# Nanobody substitutions at the surface of CpcE

The target was the CpcE subunit of phycocyanin alpha subunit phycocyanobilin lyase, from Cyanophyceae.

Target sequence: MLPQQLTWEQAIARLQGDDLQDRYYAAWYLGTVRDPRGVEPLLLALQDERDRTALGGYPLRRNAAKALGQIGDARAVPGLIEALTCTDFHVREEAAYALAQLGDKRAVDPLLALLQSREQEQPWEALIEALGQLQATEAEAAIRPFLNHPSERVRSAAAWVLYRFTQAEELTQILVALLAHSNSSLRQAALFDLAESGWVAGAPLLATADVALNLRINALKRLFDVALQLGWVPLAQVTAVILPQLEKLF

Starting nanobody, numbered sequentially along the chain: EVQLVESGGGVVQPGRSLRLSCAASGFTLSDYIMHWVRQAPGKGLEWIGNIDEGGTTIYNPSLKSLVTISRDDSTNTLYLQMNSLRAEDTAIYYCARDQRRRGTFTDILYYWGKGTLVTVSS

Structure prediction before any mutation:
């Protein structure tokens, strides 16, 4: 779903303008097209709090954080780390996901410090998943209590991340149980969390889950990519387990 | 089962207003970024705008003066208000759900409704 075509000059000019809707759209556009020429203007937008909403949100900061993650340029890492201190929950959440997308280990200590904070409700799911994507195995002890968190989404994130760190098979059972949940949104989340875990043996469960076909295909493709990234299972075995499941769906 | 059902389309005279509805079931609307998109006959998809979890909207700049996106959390229903309709606004209108986890984990695959046809004709 691509927006209207803009030149990069037009997008940057709208981002730097004074119409809030133009600014929000431009940040979203630069991230969607992944244009690295937007990085420096987006970093300025990431600090801009002039658009505070009645509920205390900062939509421009949120959109800038998301766009910087989509662009994937490591120049954004220090600014995104700073955004982890924003008072807006959704800005902190988006910054954590963007740091995970960038893959730069400079984010590990700030993310872990925020996970261990007791001062306010934090985006626990995003923090845990970012530490997992960064392979921050030193976070294991801090993440483990979240296996008992009241939120299914937080427990699921803890399960797939801790599975990546430890390969303890019992952690996959939390995810498998959620694949059967009556709430389809939780089933969808569990599907992708199983893919993120790198648990190759789970591929038949991804293929047959009670979730839309296109999502099952994408989860299997993601599991394949994660398994290659992790390298625990030989490529030949990854291929032999996953490809037949994909072929059944076509 | 997750479903998105658009309604409120039909034939309308130019210059009039129209409100489209998107009834969601199987998930809570306010947990997701929700989009409105349209496709005119023989054209590609055109993004109209979205609404985030907190209710903040972003619009296509060419449409921002003509449309309003809103949400009623008590009925789990998304709305698109369109004003000053023109013949070029004739299209099938879709609501779509954005991926809750956007980023390196998965590429977003929007979950789409089936659409509602709006025809602007004198």
């Amino acid at each position: 779903m691509l927006p209207q075509q803009l030149t990069w000059e037009q997008a940057i000019a709208r981002l730097q303008g004074d119409d809030l809707q133009d600014r929000y759209y431009a940040a979203w556009y630069l991230g969607t097209v992944r244009d690295p020429r937007g990085v420096e203007p987006l970093l300025l937008a990431l600090q801009d709090e002039r658009d505070r909403t009645a509920l205390g949100g900062y939509p421009l900061r949120r959109n800038a954080a998301k766009a910087l993650g989509q662009i994937g340029d490591a120049r954004a890492v220090p600014g995104l780390i700073e955004a982890l201190t924003c008072t807006d929950f959704h800005v902190r959440e988006e910054a954590a996901y963007a740091l995970a997308q960038l893959g730069d280990k400079r984010a590990v200590d700030p993310l872990l410090a925020l996970l261990q904070s007791r001062e306010q409700e934090q985006p626990w799911e995003a923090l845990i998943e970012a530490l997992g994507q960064l392979q921050a195995t030193e976070a294991e002890a801090a993440i483990r209590p979240f296996l008992n968190h009241p939120s299914e989404r937080v427990r699921s994130a803890a399960a797939w991340v801790l599975y990546r760190f430890t390969q303890a098979e019992e952690l996959t059972q939390i995810l498998v149980a959620l694949l059967a949940h009556s709430n389809s949104s939780l089933r969808q989340a569990a599907l992708f969390d199983l893919a993120e875990s790198g648990w190759v043996a789970g591929a038949p469960l991804l293929a047959t889950a009670d979730v839309a076909l296109n999502l099952r295909i994408n989860a299997l493709k993601r599991l394949f990519d994660v398994a290659l990234q992790l390298g625990w299972v030989p490529l030949a075995q990854v291929t032999a387990v996953i490809l037949p499941q994909l072929e059944k769906l076509f | 089962e997750v479903q998105l059902v658009e309604s409120g389309g039909g034939v309308v005279q130019p210059g009039r207003s129209l409100r489209l509805s998107c009834a969601a079931s199987g998930f809570t609307l306010s947990d997701y970024i929700m989009h409105w998109v349209r496709q005119a006959p023989g054209k590609g998809l055109e993004w109209i705008g979205n609404i985030d979890e907190g209710g903040t909207t972003i619009y296509n700049p060419s449409l921002k003066s003509l449309v309003t996106i809103s949400r009623d959390d008590s009925t789990n229903t998304l709305y698109l208000q369109m004003n000053s309709l023109r013949a070029e606004d004739t299209a099938i209108y879709y609501c779509a759900r954005d991926q809750r986890r956007r980023g390196t984990f998965t590429d977003i695959l929007y979950y789409w409704g089936k659409g509602t046809l709006v025809t602007v004709s004198s």

All structures and outcomes here were computed, and none was tested in the laboratory.

## 1. Thr104 and Thr106

The first mutant had valine in place of Thr104 and glycine in place of Thr106, both in the binder's CDR3 loop. Thr104 had grazed target Ala100, Gln101, Gln133 and Arg222, while Thr106 had no lasting contact.

Computed binding went up, and this mutant became the parent, the design on which further substitutions were made. Val104 rested against target Arg222, and Gly106 remained free. Better nonpolar packing or a more flexible loop may have helped, but the two substitutions were not tested separately.

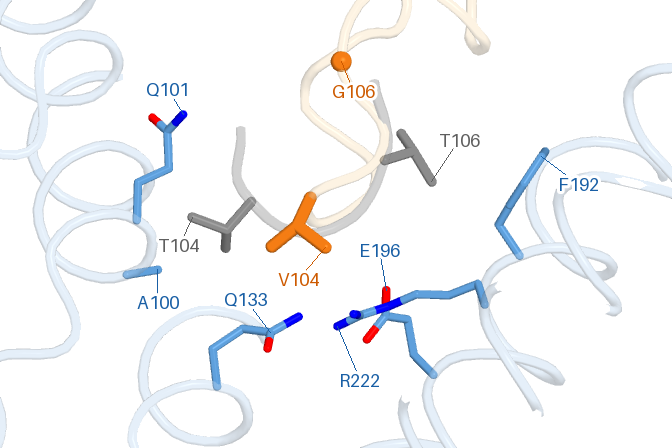
Valine in place of Thr104 and glycine in place of Thr106 near target Gln133 and Arg222, with old side chains gray, new ones orange and target residues blue. These views use one predicted model apiece and draw its polar contacts as dashes; the text follows the consensus of the predictions, so the two can differ.

## 2. Ile33

In CDR1, tyrosine went in place of Ile33, which had lain against target Arg62.

The mutant came out far behind in the prediction and was set aside. No reliable pose emerged, so its contacts could not be read. The larger ring may not have fitted beside Arg62.

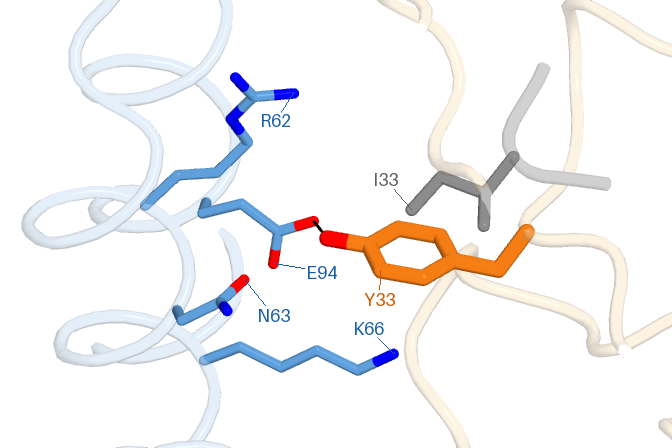
Tyrosine in place of Ile33, with target Arg62, Asn63, Lys66 and Glu94.

## 3. Tyr32

This mutant carried asparagine in place of Tyr32, a CDR1 residue that only brushed target Ser185.

Computed binding was essentially unchanged, and the parent stayed. Asn32 found no regular partner, which suggested that the ring's light contact had contributed little.

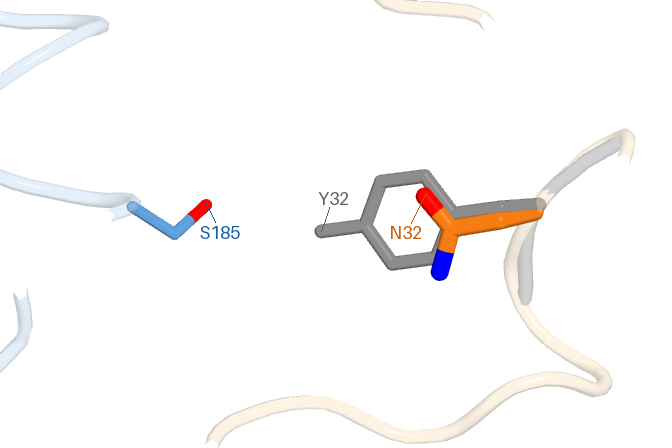
Asparagine in place of Tyr32, with target Ser185.

## 4. Ile58 and Gly103

Threonine in place of Ile58 in CDR2 came with histidine in place of Gly103 in CDR3. Ile58 had packed against target Tyr24 and Tyr25, whereas Gly103 had no persistent contact.

The pair came out behind in the prediction and was dropped. Thr58 still met both tyrosines and His103 reached target Tyr97 and Gln101, but binder Asp52 lost its salt bridge to target Arg62. A smaller, more polar side chain may have covered the tyrosines less well, although this mutant alone could not assign the cost.

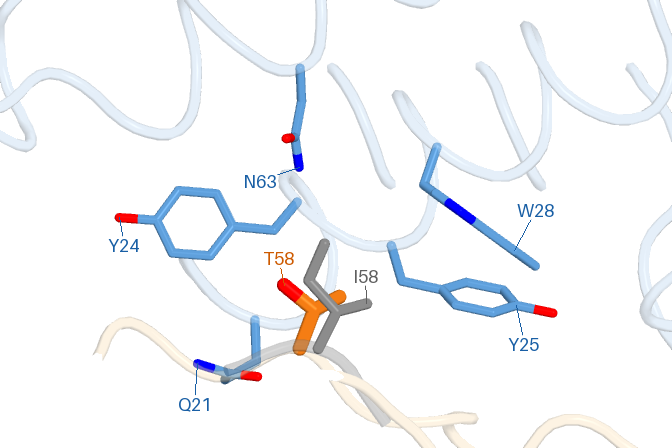
Threonine in place of Ile58, with target Tyr24, Tyr25 and Trp28.

## 5. Arg101 and Arg102

CDR3 received proline in place of Arg101 and lysine in place of Arg102. Arg101 had leaned on target Tyr97, and Arg102 had formed salt bridges with target Glu129 and Asp193, close to the target's like-charged Arg153.

Computed binding went down, so both arginines stayed. Lys102 kept those bridges and added one to target Glu125, while Pro101 held no steady contact. Lost packing or proline's backbone constraint could have outweighed the extra bridge, but neither substitution was isolated.

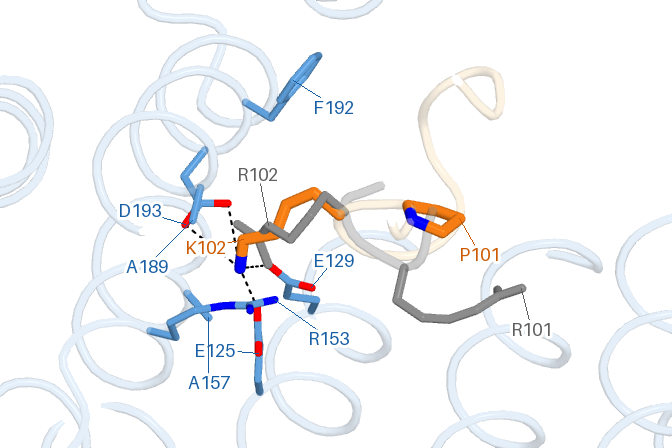
Proline in place of Arg101 and lysine in place of Arg102, with target Glu125, Glu129, Arg153 and Asp193.

## 6. Ile108

Aspartate was put in place of Ile108, a CDR3 residue with no consistent target contact.

The prediction put the mutant about level with the parent, which was retained. Asp108 formed a salt bridge with target Lys66, but the bridge from binder Asp52 to target Arg62 was among the contacts that disappeared. Gains and losses may have cancelled.

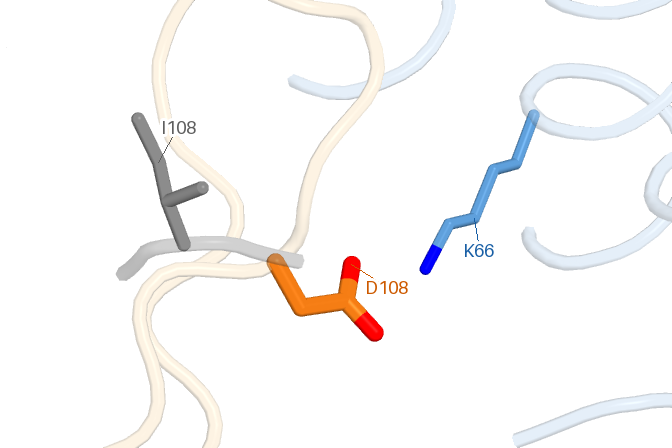
Aspartate in place of Ile108, with target Lys66 and the old binder overlaid on the new pose.

## 7. Ile58

Threonine in place of Ile58 now appeared alone, at the CDR2 position that lay against target Tyr24 and Tyr25.

Computed binding went down sharply, and isoleucine was kept. The mutant had no trustworthy pose to inspect. Both mutants bearing Thr58 had fallen behind, consistent with this aromatic patch preferring a hydrophobic partner. His103 may have softened the earlier loss.

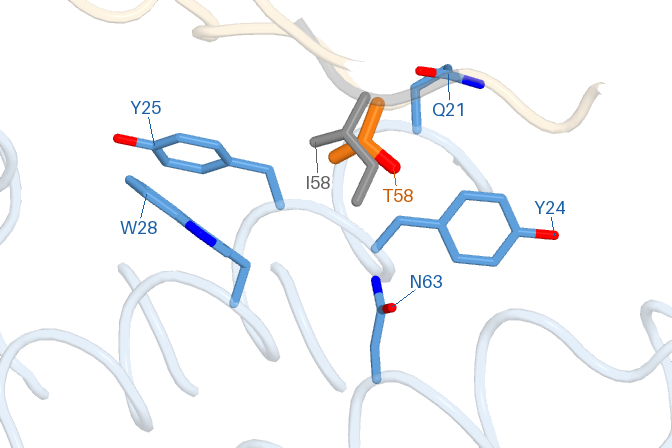
Threonine in place of Ile58, with target Gln21, Tyr24, Tyr25 and Trp28.

## 8. Asp98

The next mutant had glutamate in place of Asp98, a CDR3 residue that scarcely reached target Lys66.

It came out ahead in the prediction and became the parent. Glu98 made a salt bridge with Lys66, probably because its extra methylene carried the same charge closer. Nearby, binder Arg100 gained packing against target Tyr97, and binder Arg101 moved from that ring to target Phe192.

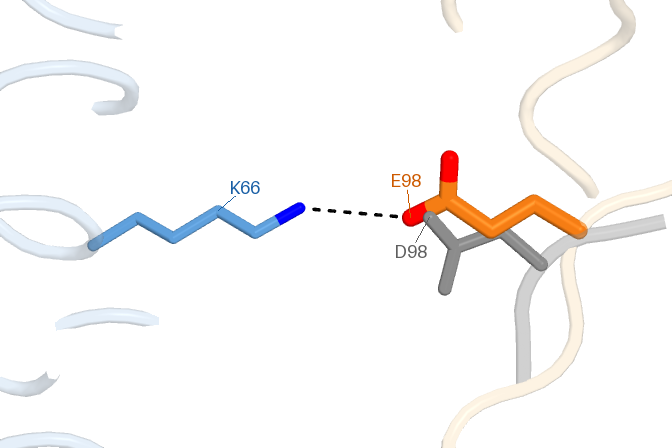
Glutamate in place of Asp98, with target Lys66.

## 9. Tyr32 and Arg100

Lysine in place of Tyr32 was combined with glutamate in place of Arg100. Tyr32 had skimmed target Ser185, while Arg100 in CDR3 had paired with target Glu94 and rested on target Tyr97.

The prediction left this mutant far behind, and it was discarded. Neither new residue held a contact, and the pose shifted. Reversing the charge beside Glu94 was the likelier cause, since position 32 had tolerated asparagine, though lysine there might have carried its own cost.

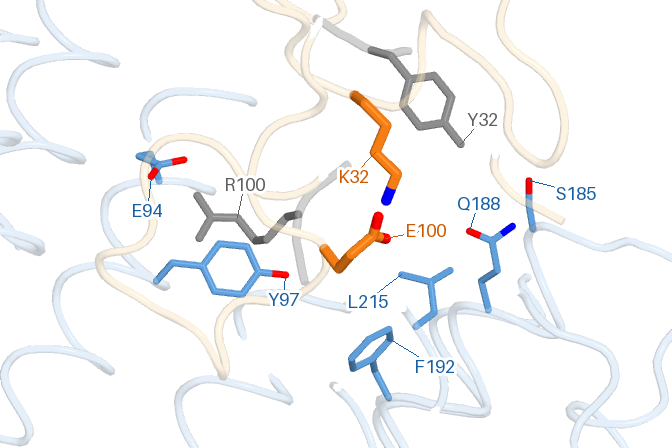
Lysine in place of Tyr32 and glutamate in place of Arg100, with target Glu94, Tyr97 and Ser185.

## 10. Asp107

Threonine went in place of Asp107, a CDR3 residue without a stable partner on the target.

Computed binding went up, making this the new parent. Thr107 only grazed target Lys66, but binder Arg101 gained a salt bridge to target Glu196, despite nearing target Arg222, and binder Arg102 gained a hydrogen bond to target Ser156. The benefit was probably indirect, with the loop settling differently once a negative charge was gone.

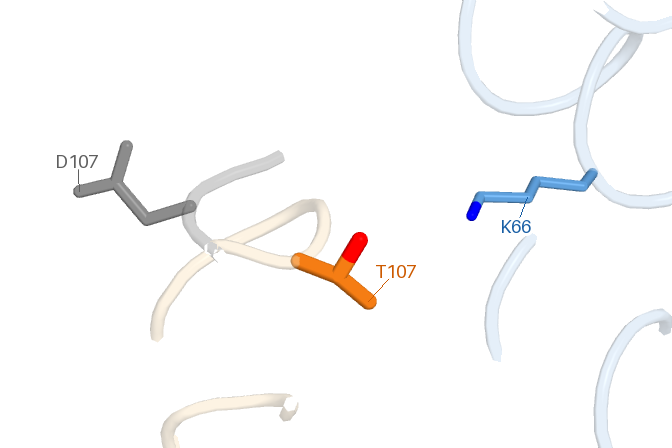
Threonine in place of Asp107, with target Lys66.

## 11. Thr56 and Gln99

This mutant had phenylalanine in place of Thr56 in CDR2 and histidine in place of Gln99 in CDR3. Thr56 had sat against target Tyr24 and Pro59, and Gln99 had lightly touched target Gln188.

It came out behind in the prediction and was not kept. Phe56 retained both partners and added target Thr53, while His99 met target Leu215. However, the pose moved, separating binder Ile58 from target Tyr25 and breaking the bridge from binder Arg100 to target Glu94. Accommodating either ring may have displaced more valuable contacts.

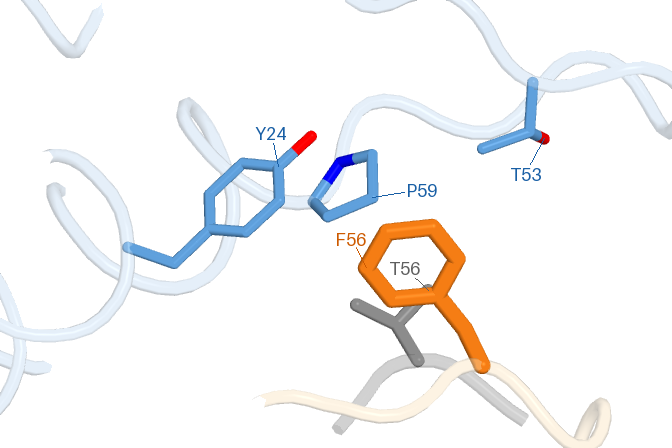
Phenylalanine in place of Thr56, with target Tyr24, Thr53 and Pro59.

## 12. Arg102 and Phe105

CDR3 took methionine in place of Arg102 and tyrosine in place of Phe105. Arg102 had bridged to target Glu125, Glu129 and Asp193, hydrogen-bonded to Ser156, and packed against Ala157 and Trp160. Phe105 had covered target Ala100, Gln101 and Gln133.

Computed binding went down steeply, and the parent stood. Met102 had no lasting contact, and Tyr105 lay against target Arg222 instead. Methionine's inability to pair with the acidic cluster was a plausible cause, though the added hydroxyl at 105 may also have mattered.

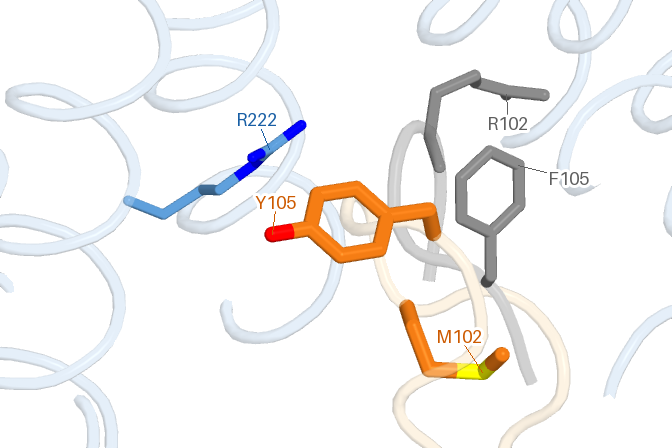
Methionine in place of Arg102 and tyrosine in place of Phe105, with target Arg222 and the old binder overlaid on the new pose.

## 13. Gly54

In CDR2, alanine stood in place of Gly54, which had made glancing contact with target Leu55.

The mutant finished behind in the prediction, so glycine remained. Ala54 just reached target His90, and neighbouring binder Glu53 came close to the like-charged target Glu93. The methyl group may have disturbed a turn suited to glycine, but its own contacts did not explain the loss.

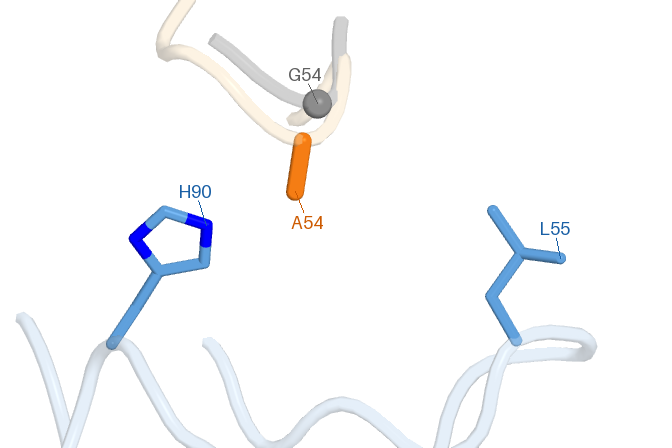
Alanine in place of Gly54, with target Leu55 and His90.

## 14. Thr56

Glutamate was placed at CDR2's contact with target Tyr24 and Pro59, in place of Thr56.

Computed binding went far down, and the substitution was rejected. Glu56 kept Pro59 but lost Tyr24, and binder Tyr59 no longer packed against target Gln21. A longer, charged side chain probably suited this largely nonpolar spot poorly.

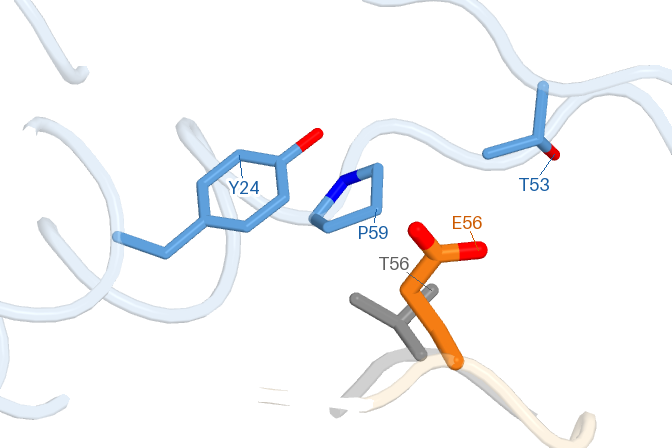
Glutamate in place of Thr56, with target Tyr24, Thr53 and Pro59.

## 15. Arg102

This mutant carried histidine in place of Arg102, the CDR3 partner of target Glu125, Glu129 and Asp193.

It came out behind the parent in the prediction and was not adopted. His102 made no steady contact, the pose shifted, and binder Arg100 lost target Glu94 and Tyr97. Shorter and mostly uncharged, histidine presumably could not anchor the loop in the acidic cluster.

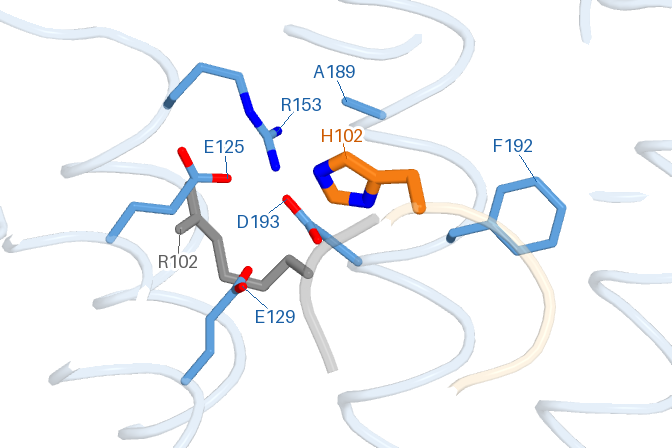
Histidine in place of Arg102, with target Glu125, Glu129 and Asp193 and the old binder overlaid on the new pose.

## What the predictions favored

The best design was mutant 10, which came out far ahead of the start in the prediction. It carried glutamate in place of Asp98, valine in place of Thr104, glycine in place of Thr106 and threonine in place of Asp107.

Final sequence: EVQLVESGGGVVQPGRSLRLSCAASGFTLSDYIMHWVRQAPGKGLEWIGNIDEGGTTIYNPSLKSLVTISRDDSTNTLYLQMNSLRAEDTAIYYCAREQRRRGVFGTILYYWGKGTLVTVSS

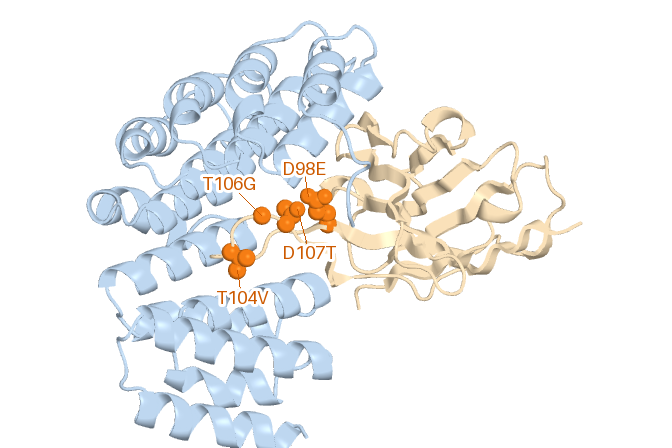
The final complex, with the target pale blue, the binder pale orange and side chains differing from the start as orange spheres.

In CDR3, the predictions favored long, charged side chains matched to the target: Glu98 for target Lys66, Arg100 for target Glu94, Arg101 for target Glu196, and Arg102 for the target's Glu125, Glu129 and Asp193. Val104 and Phe105 supplied packing, and neutral threonine was preferred to aspartate at 107.

In CDR2, they favored glycine at 54, small uncharged Thr56 against target Tyr24 and Pro59, and hydrophobic Ile58 against target Tyr24 and Tyr25. Other modelled contacts were never varied, including binder Trp47 on target Tyr25 and Trp28, binder Asp52 and Glu53 with target Arg62, and binder Lys64 with target Asp19 and Asp22.

The predictions argued against tyrosine at binder position 33, negative charge at 56, threonine at 58 and loss of positive charge at 102. Less certainly, because the evidence came from paired substitutions, they also disfavored a bulky ring at 56, glutamate at 100 and proline at 101.